Client: I have a bacterial EndoU nuclease domain-containing protein from Ruminococcus as the target, and an antibody Fv as the starting binder. Residues are numbered sequentially along each chain, and H: and L: mark the binder's heavy and light chains.
Target: MFVEKHRVEELDEPVDVYNFHVEDYHTYFVGESAVWVHNSECKVSTSRRDHILEGEGPNDPGHGPNRGFGNSAFPDTWTDDYAIKAVEDVANSPNSTWRQSTGPGGGRNAPVTIGGPDANAPLTTRNGRPVRFIVEGRNHGLDVRVIVEPGGEGIVTGFPINR
Starting design: VH: QVQLQESGPGLVKPSETLSLTCSVSGASVSSGSGIWIRQPAGKGLEWIGRFLNPDYIAYNPSLRSRVTMSVDTSKNQFSLKLTSVTAADTAVYYCARTKGIGILGNGLAYWGQGTLVTVSS VL: DIQMTQSPATLSASVGDRVSITCRASQSIYSQLAWYQQKPGKAPKLLIYKASSLQSGVPSRFSGSGSGSEFTLTISSLQPDDFAIYYCQQGKTDHLTFGQGTKVEIK

Predicted starting complex, target first:
């Protein structure tokens, strides 16, 4: 997924922001620091939609409503589109928490930030793979976890975690 | 117990805006979804748009450029505006509602009686 | 978009007959299907939701079956009140799509 710069978040203190347009990435390194530019229109791709809703097989079930996936799925009273919108809303919310999951500095002890990845987090691993972030927020009475690759596809998957 | 009623002008001139309101009684407008559907004479049913909650509104893509829906919680109403109408927009317009909040897949349990809107000079 | 195709378009039957109407979806909608009855000059009335669940107040002679992409509405013993147009509707996606309708009329 290619993302254009569409959103600038103000910080609690002044920071010089370099005015770049990066068509293919959510973030960009400027000088010695990464500057996060969050696109508020990040969408779930068609292939990731199918992955979220249908899963990949018996041992990797999906999260779509009305498919019998149980508590790992969005409520059976929801449409597919509403479930996907909830995933997108959490990924795009300025109130969602972010923690780096993969790559250098990732894991359960990585810093938790609000509304975007830690400014010091890498976008790719040393092997060139996109770094993944765990993004969590509350949407329509559910806690939702979304996996996001800012240097890659954007939204990878999403599912409820407190049904 | 839950009742819906459409209101608005029955005649609209071409190129003008069609405006309709659905009044909800027996439940809060914010406690469920609201849907607009139309039916031209002798034809099938066409979904126009819906809200699931005040912050989530979805529209029929074929009408998206001309349609707006809104919710007025203080009056317990939701509304439809369709701009730049033509004779093809002549139809009976229904408002409808599902049983529960955020529920779209369980069918439309509550319907208004329908209001005919004619687009004519 | 998920297209819904009903058959037959018109069905002529007598009181007491068992009748069935078929609805096919262009992709799996699992069980996210509703059936409606509409009489002239009236709003549609919900009969069946989630493919097979009977709406409160609907006579038990109405039943729904099927899942995936093929669904059937059955009226076990047709009554005079049942001559109407029947529609199916998918609820899997936000874009609620309806079948084109099946008219059940007196033979």
């Amino acid at each position: 997924m290619f993302v254009e710069k569409h959103r600038v978040e103000e910080l609690d203190e002044p920071v010089d922001v370099y005015n770049f347009h990066v068509e293919d990435y959510h973030t960009y390194f400027v000088g010695e620091s990464a500057v996060w530019v969050h696109n508020s229109e990040c969408k779930v791709s068609t292939s990731r939609r199918d992955h979220i809703l249908e899963g990949e097989g018996p041992n990797d079930p999906g999260h779509g409503p009305n498919r019998g996936f149980g508590n790992s799925a969005f409520p059976d009273t929801w449409t597919d589109d509403y479930a996907i919108k909830a995933v997108e809303d959490v990924a795009n919310s300025p109130n969602s928490t972010w923690r780096q999951s993969t790559g250098p500095g990732g894991g359960r002890n990585a810093p938790v930030t609000i509304g975007g990845p830690d400014a010091n987090a890498p976008l790719t691993t040393r092997n060139g793979r996109p770094v993944r972030f765990i993004v969590e927020g509350r949407n329509h009475g559910l806690d939702v976890r979304v996996i996001v690759e800012p240097g890659g596809e954007g939204i990878v998957t999403g599912f409820p975690i407190n049904r | 117990q839950v009742q819906l009623q459409e209101s608005g002008p029955g005649l609209v001139k071409p190129s003008e805006t069609l405006s309709l309101t659905c009044s909800v009684s027996g439940a809060s407008v914010s406690s469920g979804s609201g849907i607009w559907i139309r039916q031209p004479a002798g034809k099938g049913l066409e979904w126009i748009g819906r809200f699931l909650n005040p912050d989530y509104i979805a529209y029929n893509p074929s009408l998206r450029s001309r349609v707006t829906m809104s919710v007025d919680t203080s009056k317990n109403q939701f509304s439809l505006k369709l701009t730049s109408v033509t004779a093809a927009d002549t139809a009976v317009y229904y408002c409808a509602r599902t049983k529960g909040i955020g529920i779209l897949g369980n069918g439309l349990a509550y319907w208004g009686q329908g209001t005919l809107v004619t687009v004519s000079s | 978009d998920i297209q819904m195709t009903q058959s037959p378009a018109t069905l002529s039957a007598s009181v007491g007959d068992r009748v069935s109407i078929t609805c096919r979806a262009s992709q799996s909608i699992y069980s996210q299907l509703a059936w409606y009855q509409q009489k002239p000059g009236k709003a549609p009335k919900l009969l069946i939701y989630k493919a097979s669940s009977l709406q409160s107040g609907v006579p038990s002679r109405f039943s729904g079956s099927g899942s995936g992409s093929e669904f059937t509405l059955t009226i076990s013993s047709l009554q005079p009140d049942d001559f109407a147009i029947y529609y199916c509707q998918q609820g899997k996606t936000d874009h609620l799509t309806f079948g084109q309708g099946t008219k059940v009329e007196i033979k």
How does the starting design sit?

Consultant: It sits across a patch of helix and loop. On the heavy chain, H:Leu52 and H:Tyr56 in CDR-H2 lean on the target's Tyr82, with H:Tyr56 also against Lys85. H:Asn53 hydrogen-bonds to Tyr82 and His140. In CDR-H3, H:Ile103 rests on Thr77 and H:Leu104 on Thr79. On the light chain, L:Tyr30 and L:Gln32 hold Glu54, Asn66 and Arg67, while L:Lys92 and L:Asp94 engage Asp80, Thr79 and Asp81. All of this, shapes and binding effects alike, comes out of a structure prediction model, not a laboratory test, so real binding remains unknown.

Client: Describe how the H:Y56K/H:G105S mutant is predicted to bind compared with the incumbent. H:Tyr56 covers the target's Tyr82 and Lys85; H:Gly105, in CDR-H3, only grazes Thr77.

Consultant: It is predicted to bind more weakly, so the incumbent stays. The model settles on no reliable pose, which leaves no new contacts to read. One plausible factor is that H:Lys56 gives up an aromatic ring and brings a positive charge towards the target's Lys85, also positive.

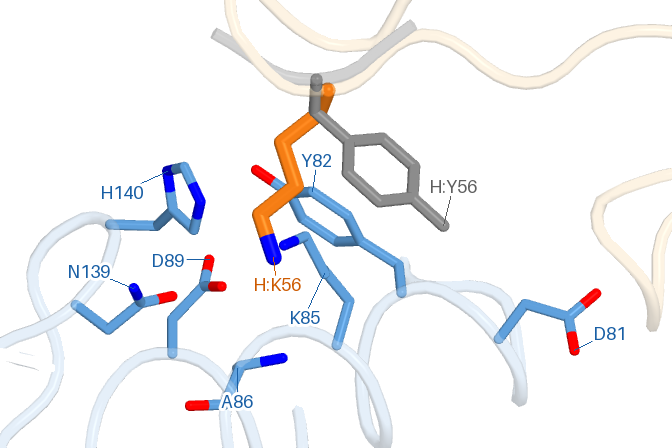
H:Y56K laid onto the earlier design's pose, with the old side chain in gray, the new one in orange and target residues including Tyr82, Lys85 and His140 in blue. Throughout, dashed lines are the polar contacts of just the one model drawn; some don't hold up in repeat predictions, and the text doesn't count them.

Client: Is the L:Y30L/L:D94S mutant predicted to bind the target more weakly than the incumbent, or more strongly? L:Tyr30, in CDR-L1, hydrogen-bonds to Glu54 and Arg67 and lies against Arg67. L:Asp94, in CDR-L3, hydrogen-bonds to Thr79, and its backbone bonds to Asp81, despite two like charges sitting close there.

Consultant: More weakly, most likely, and by a wide margin in the prediction. The incumbent is unchanged. The mutant's placement is too uncertain to show replacement contacts. Leucine cannot hydrogen-bond through its side chain as tyrosine does, which may be part of the cost, but the two mutations are not separated.

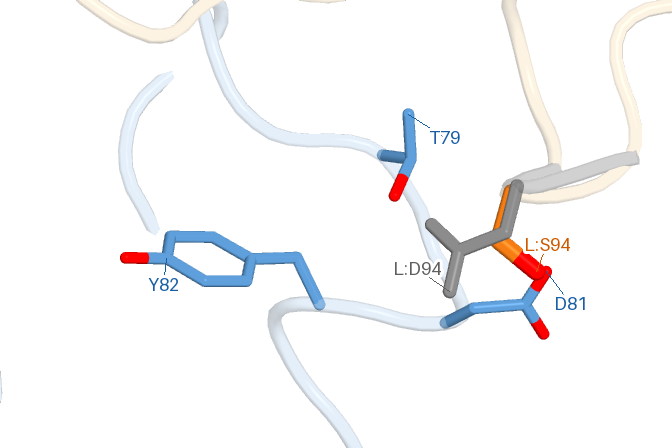
L:D94S laid onto the earlier design's pose, with the target's Thr79, Asp81 and Tyr82.

Client: Does H:L104W/L:K92V make this a better binder in the prediction? H:Leu104 rests on the target's Thr79. L:Lys92, in CDR-L3, forms a salt bridge and a backbone-to-backbone hydrogen bond with Asp80, though it also sits near the like-charged Arg67.

Consultant: No, a worse one by the model's estimate, and neither mutation is kept. The interface isn't resolved with confidence. Valine has no charge with which to answer Asp80, a likely contributor, but the larger tryptophan arrives at the same time and could matter too.

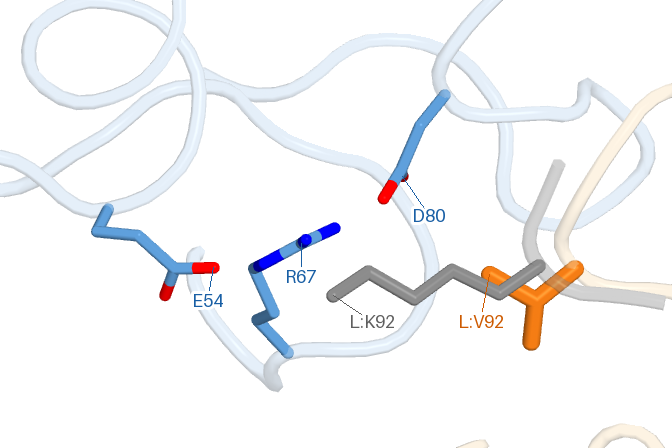
L:K92V beside the target's Glu54, Arg67 and Asp80.

Client: Should I expect H:N53R/L:D94T to leave binding intact, or change it? H:Asn53 hydrogen-bonds to the target's Tyr82 and His140, and L:Asp94 has the Thr79 and Asp81 contacts already described.

Consultant: Change it, for the worse, with a large predicted drop. The incumbent carries on. No dependable contacts emerge for either new residue. Threonine is polar but lacks aspartate's charge, and arginine is much bulkier than asparagine; either change could contribute.

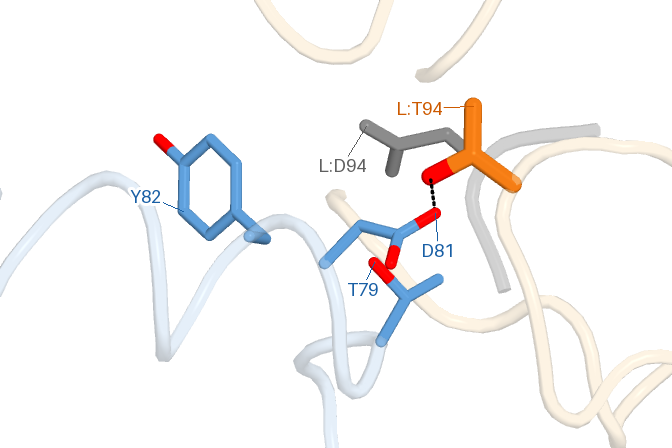
L:D94T with the target's Thr79, Asp81 and Tyr82.

Client: Describe how the H:L52Y/L:D94R mutant is predicted to bind compared with the incumbent. H:Leu52 packs against the target's Tyr82 from CDR-H2, and L:Asp94 still bonds to Thr79 and Asp81.

Consultant: More weakly, the model predicts, so both positions stay as they were. Again the pose is unreliable. Charge alone would favor arginine near the target's Asp81, so simple attraction does not explain this result, and the available contacts offer no better account.

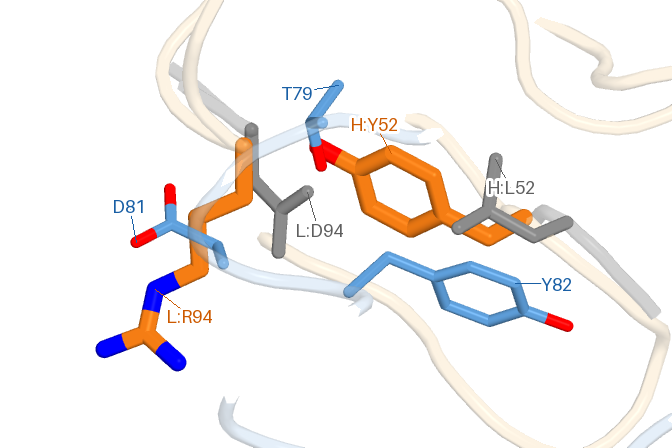
L:D94R and H:L52Y laid onto the earlier design's pose, with the target's Thr79, Asp81 and Tyr82.

Client: Is the H:N53L/H:N106L mutant predicted to bind more weakly than the incumbent, or more strongly? H:Asn53 makes those hydrogen bonds to Tyr82 and His140, while H:Asn106, in CDR-H3, just brushes Thr77.

Consultant: More strongly, most likely, and by a large predicted margin. Both leucines are carried forward. Yet H:Leu53 finds no steady partner, and H:Leu106 makes only light contact with Asp76 and Thr77. The binder shifts instead: H:Leu104 moves from Thr79 onto Tyr82, H:Gly105 pairs backbone to backbone with Thr77, and L:Lys50 forms a salt bridge with Asp76. The gain probably comes from this resettling, and can't be assigned to either mutation.

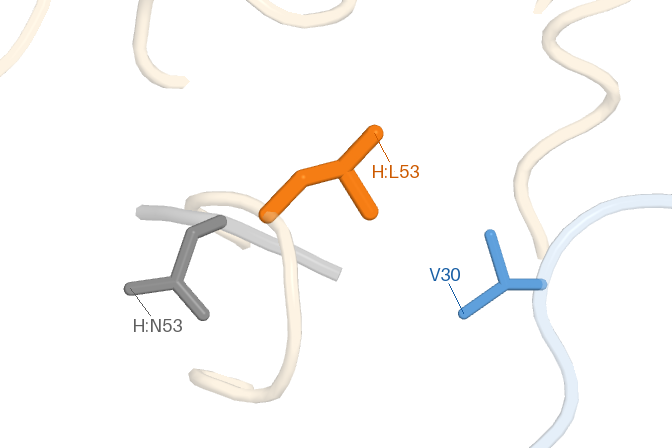
H:N53L, with the old binder laid onto the new pose, near the target's Val30.

Client: Does H:Y56L/L:G91S/L:D94T make the new incumbent a better binder in the prediction? H:Tyr56 still covers the target's Tyr82 and Lys85, L:Gly91 lightly touches Thr79, and L:Asp94 keeps its bonds to Thr79 and Asp81.

Consultant: No, a far worse one in the prediction, and the incumbent holds. The model can't place this mutant confidently. Leucine is greasy but has no aromatic ring to set against Tyr82, which may hurt; with three mutations together, that stays a guess.

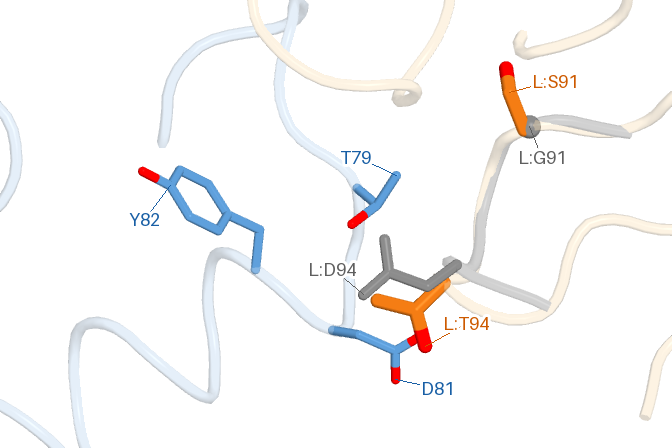
L:D94T and L:G91S laid onto the earlier design's pose, with the target's Thr79, Asp81 and Tyr82.

Client: Should I expect H:L53N/H:G102F to leave binding intact, or change it? H:Leu53 has no steady contact, and H:Gly102, in CDR-H3, barely reaches the target's Thr77.

Consultant: Change it, for the worse, and the predicted loss is large. H:Leu53 and H:Gly102 remain. With no trustworthy pose, there are no contacts that explain the fall, nor any way to tell which mutation matters.

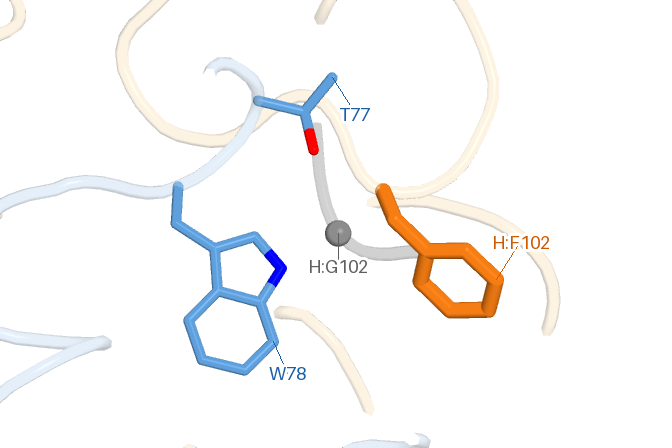
H:G102F beside the target's Thr77 and Trp78.

Client: Describe how the H:G105N/L:Y30G mutant is predicted to bind compared with the incumbent. H:Gly105 pairs backbone to backbone with the target's Thr77. L:Tyr30 hydrogen-bonds to Glu54 and lies against Asn66 and Arg67.

Consultant: Much more weakly, by prediction, so neither mutation is adopted. H:Asn105 does gain something: its side chain hydrogen-bonds to the backbone of Asp76 and packs on Thr77. But the backbone pairing goes, L:Gly30 has no steady contact, and the pose moves. Glycine has no side chain to replace tyrosine's contacts, a likely share of the loss.

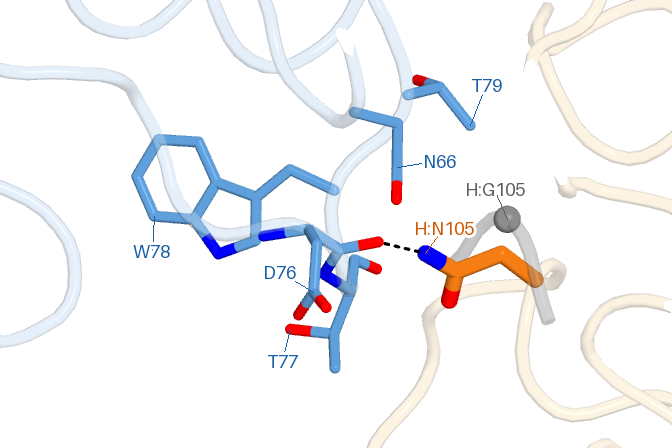
H:G105N with the target's Asn66, Asp76, Thr77, Trp78 and Thr79.

Client: Is the H:Y56W/L:K92Y mutant predicted to bind more weakly than the incumbent, or more strongly? H:Tyr56 sits on the target's Tyr82 and Lys85. L:Lys92 packs on Asp80 and pairs with its backbone, still close to Arg67.

Consultant: More weakly, most likely, and the predicted gap is large. The incumbent stands. No firm contacts can be read. Tryptophan keeps an aromatic ring, so losing aromaticity can't be the cause here; swapping lysine for uncharged tyrosine beside the negative Asp80 may be.

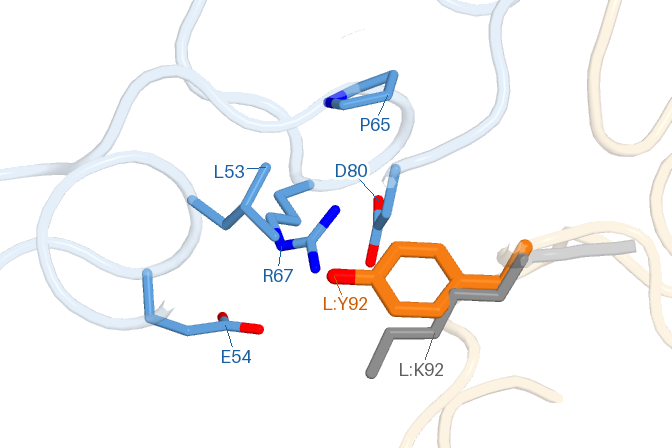
L:K92Y laid onto the earlier design's pose, with target residues including Glu54, Arg67 and Asp80.

Client: Does H:G102F/H:I103D make this a better binder in the prediction? H:Gly102 only skims the target's Thr77, whereas H:Ile103 packs against it.

Consultant: Yes, it does, by a plain margin in the prediction, and both mutations are kept. H:Phe102 now packs on Tyr82 and His140, and its backbone hydrogen-bonds to Thr77; H:Asp103 merely touches Thr77. The pose shifts, adding an H:Asp55 salt bridge to Lys85, a bond from L:Gln32's side chain to the backbone of Trp78, and L:Asp94 packing on Thr79. Phenylalanine's aromatic face plausibly suits the rings of Tyr82 and His140, but the pair was not split.

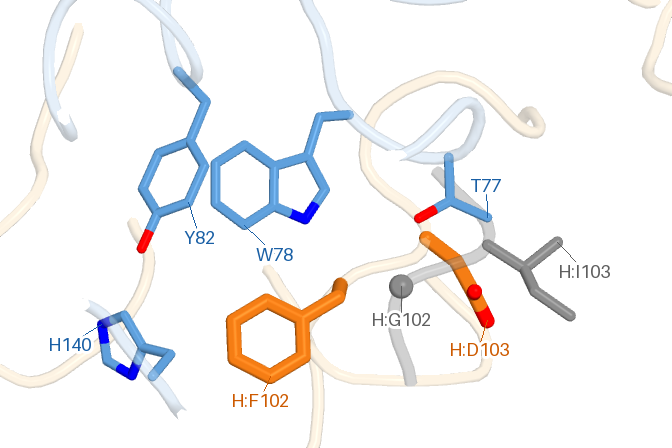
H:G102F and H:I103D with the target's Thr77, Trp78, Tyr82 and His140.

Client: Should I expect H:G105T/L:T93S to leave binding intact, or change it? H:Gly105 pairs with the backbone of the target's Thr77, and L:Thr93, in CDR-L3, lightly touches Thr79 and Asp81.

Consultant: Change it, for the worse, with a large predicted loss; the incumbent is retained. H:Thr105 keeps the backbone pairing and adds a side-chain bond to the backbone of Asp76, plus packing on Thr77 and Thr79. L:Ser93 touches what threonine did, and L:Lys92 regains its salt bridge with Asp80. But the pose shifts: H:Phe102 leaves Tyr82, H:Leu106 leaves Thr77, and L:Gln32 loses Trp78. Perhaps the added bulk at 105 disturbs its neighbors more than its own contacts repay.

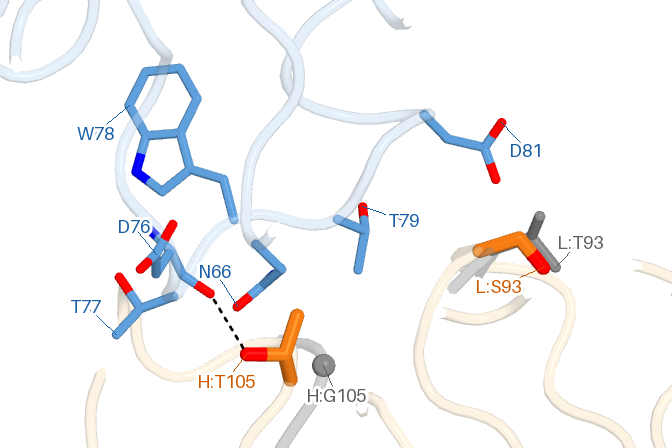
H:G105T and L:T93S, with the old binder laid onto the new pose, near target residues including Asp76, Thr77, Thr79 and Asp81.

Client: Describe how the H:L53N/L:S53T/L:L96Q mutant is predicted to bind compared with the incumbent. H:Leu53 barely meets the target's His140; L:Ser53, in CDR-L2, and L:Leu96, in CDR-L3, have no steady contact.

Consultant: More tightly, the model predicts, by a plain margin. All three are carried forward, which returns H:53 to its original asparagine. H:Asn53 touches His140 as lightly as leucine did, L:Thr53 touches nothing steadily, and L:Gln96 just reaches Thr79. Elsewhere, H:Tyr56 gains a side-chain bond to the backbone of Tyr82, while H:Asp55 loses both its salt bridge with Lys85 and its uneasy closeness to Asp89, and L:Asp94 no longer packs on Thr79. These mixed changes don't clearly account for the improvement.

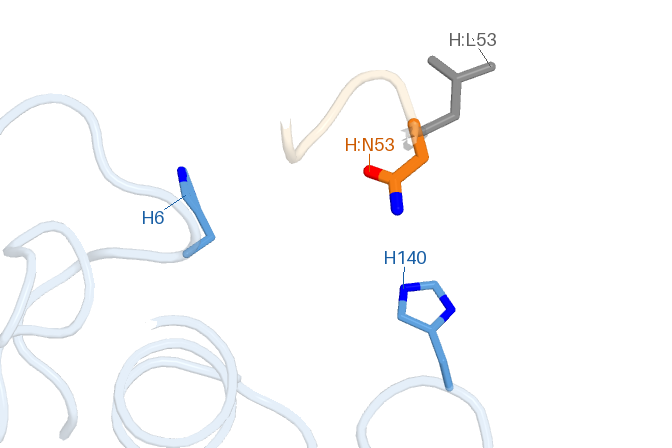
H:L53N near the target's His6 and His140.

Client: Is the H:L106I/L:Q32T mutant predicted to bind more weakly than the incumbent, or more strongly? H:Leu106 packs on the target's Thr77. L:Gln32 packs on and hydrogen-bonds to Asn66, and also bonds to the backbone of Trp78.

Consultant: Probably neither; the two are predicted to be roughly equal, and the incumbent is kept. H:Ile106 touches Thr77 only lightly, and L:Thr32 still packs on Asn66 but loses both hydrogen bonds. L:Lys50 gains one to Asn66, which may offset part of that.

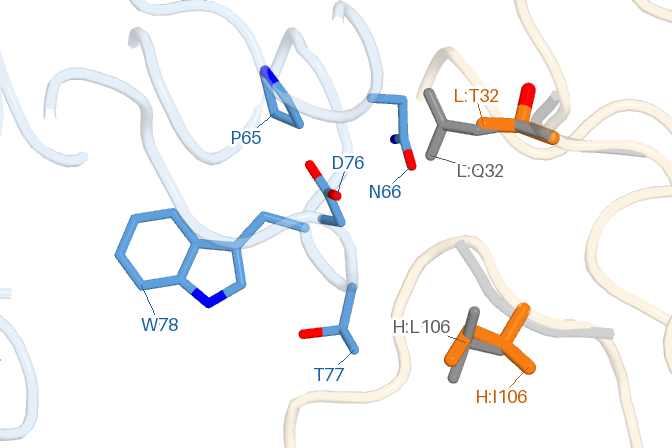
L:Q32T and H:L106I with the target's Pro65, Asn66, Asp76, Thr77 and Trp78.

Client: Does L:Q32H/L:D94Y make this a better binder in the prediction? L:Gln32 has the Asn66 and Trp78 contacts just described, and L:Asp94 hydrogen-bonds to the target's Thr79, with its backbone bonded to Asp81.

Consultant: No, a far worse one, the model suggests, so both residues stay. The pose is not reliable enough to show what replaces them. Tyrosine is much larger than aspartate and carries no charge, a possible reason, though histidine may share the blame.

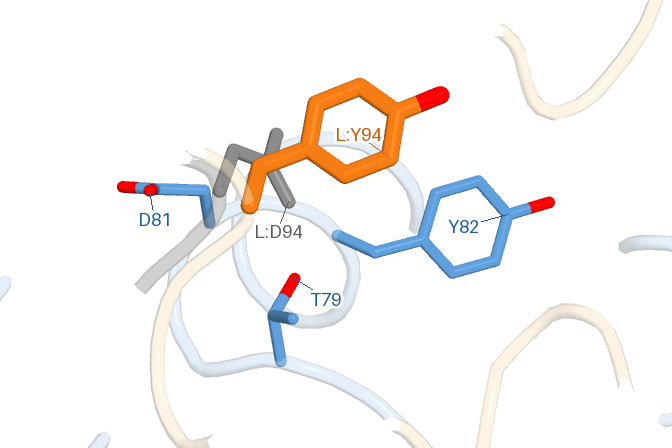
L:D94Y laid onto the earlier design's pose, with the target's Thr79, Asp81 and Tyr82.

Client: Which design is the overall best, and how does it differ from the start?

Consultant: The incumbent that emerges from H:L53N/L:S53T/L:L96Q. Relative to the start it carries H:G102F, H:I103D, H:N106L, L:S53T and L:L96Q, and it is predicted to bind far more strongly, with a confident interface.
Final design: VH: QVQLQESGPGLVKPSETLSLTCSVSGASVSSGSGIWIRQPAGKGLEWIGRFLNPDYIAYNPSLRSRVTMSVDTSKNQFSLKLTSVTAADTAVYYCARTKGIFDLGLGLAYWGQGTLVTVSS VL: DIQMTQSPATLSASVGDRVSITCRASQSIYSQLAWYQQKPGKAPKLLIYKASTLQSGVPSRFSGSGSGSEFTLTISSLQPDDFAIYYCQQGKTDHQTFGQGTKVEIK

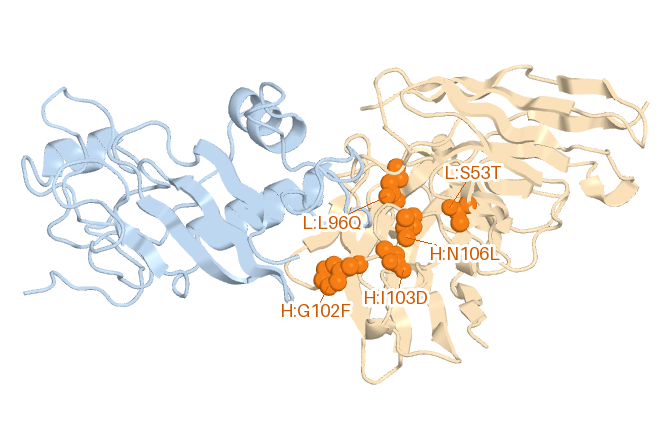
The whole final complex, with the target in pale blue, the binder in pale orange and the side chains that differ from the start as orange spheres.

Client: So what does this target want from a binder?

Consultant: The predictions favor a greasy, aromatic heavy-chain surface around the target's Tyr82. H:Leu52, H:Tyr56, H:Phe102 and H:Leu104 all pack there. Lysine, leucine and tryptophan at H:56 each come with a predicted loss, always alongside other mutations, so tyrosine is the safest choice. H:Phe102 depends on context: it accompanies a loss without H:Asp103 and a gain with it.

At H:105, glycine is favored for its backbone pairing with Thr77; serine, asparagine and threonine all appear in mutants predicted to be weaker. Next to it, H:106 seems to accept leucine or isoleucine.

On the light chain, L:Tyr30 suits Glu54, Asn66 and Arg67 by combining a ring with hydrogen bonding, and leucine or glycine there goes with large predicted losses. L:Lys92 is best left as a positive residue beside Asp80. L:Asp94 is best left alone: serine, threonine, arginine and tyrosine all accompany predicted losses, even though the target's Asp81 is also negative. L:Gln32 looks more forgiving, since threonine appears in a mutant that roughly matches the incumbent.

What to avoid, then, is any added side chain at H:105, loss of the tyrosine at H:56 or L:30, loss of the positive charge at L:92, and replacement of the aspartate at L:94. Nearly every verdict comes from mutations made together, so each position deserves testing singly, and at the bench.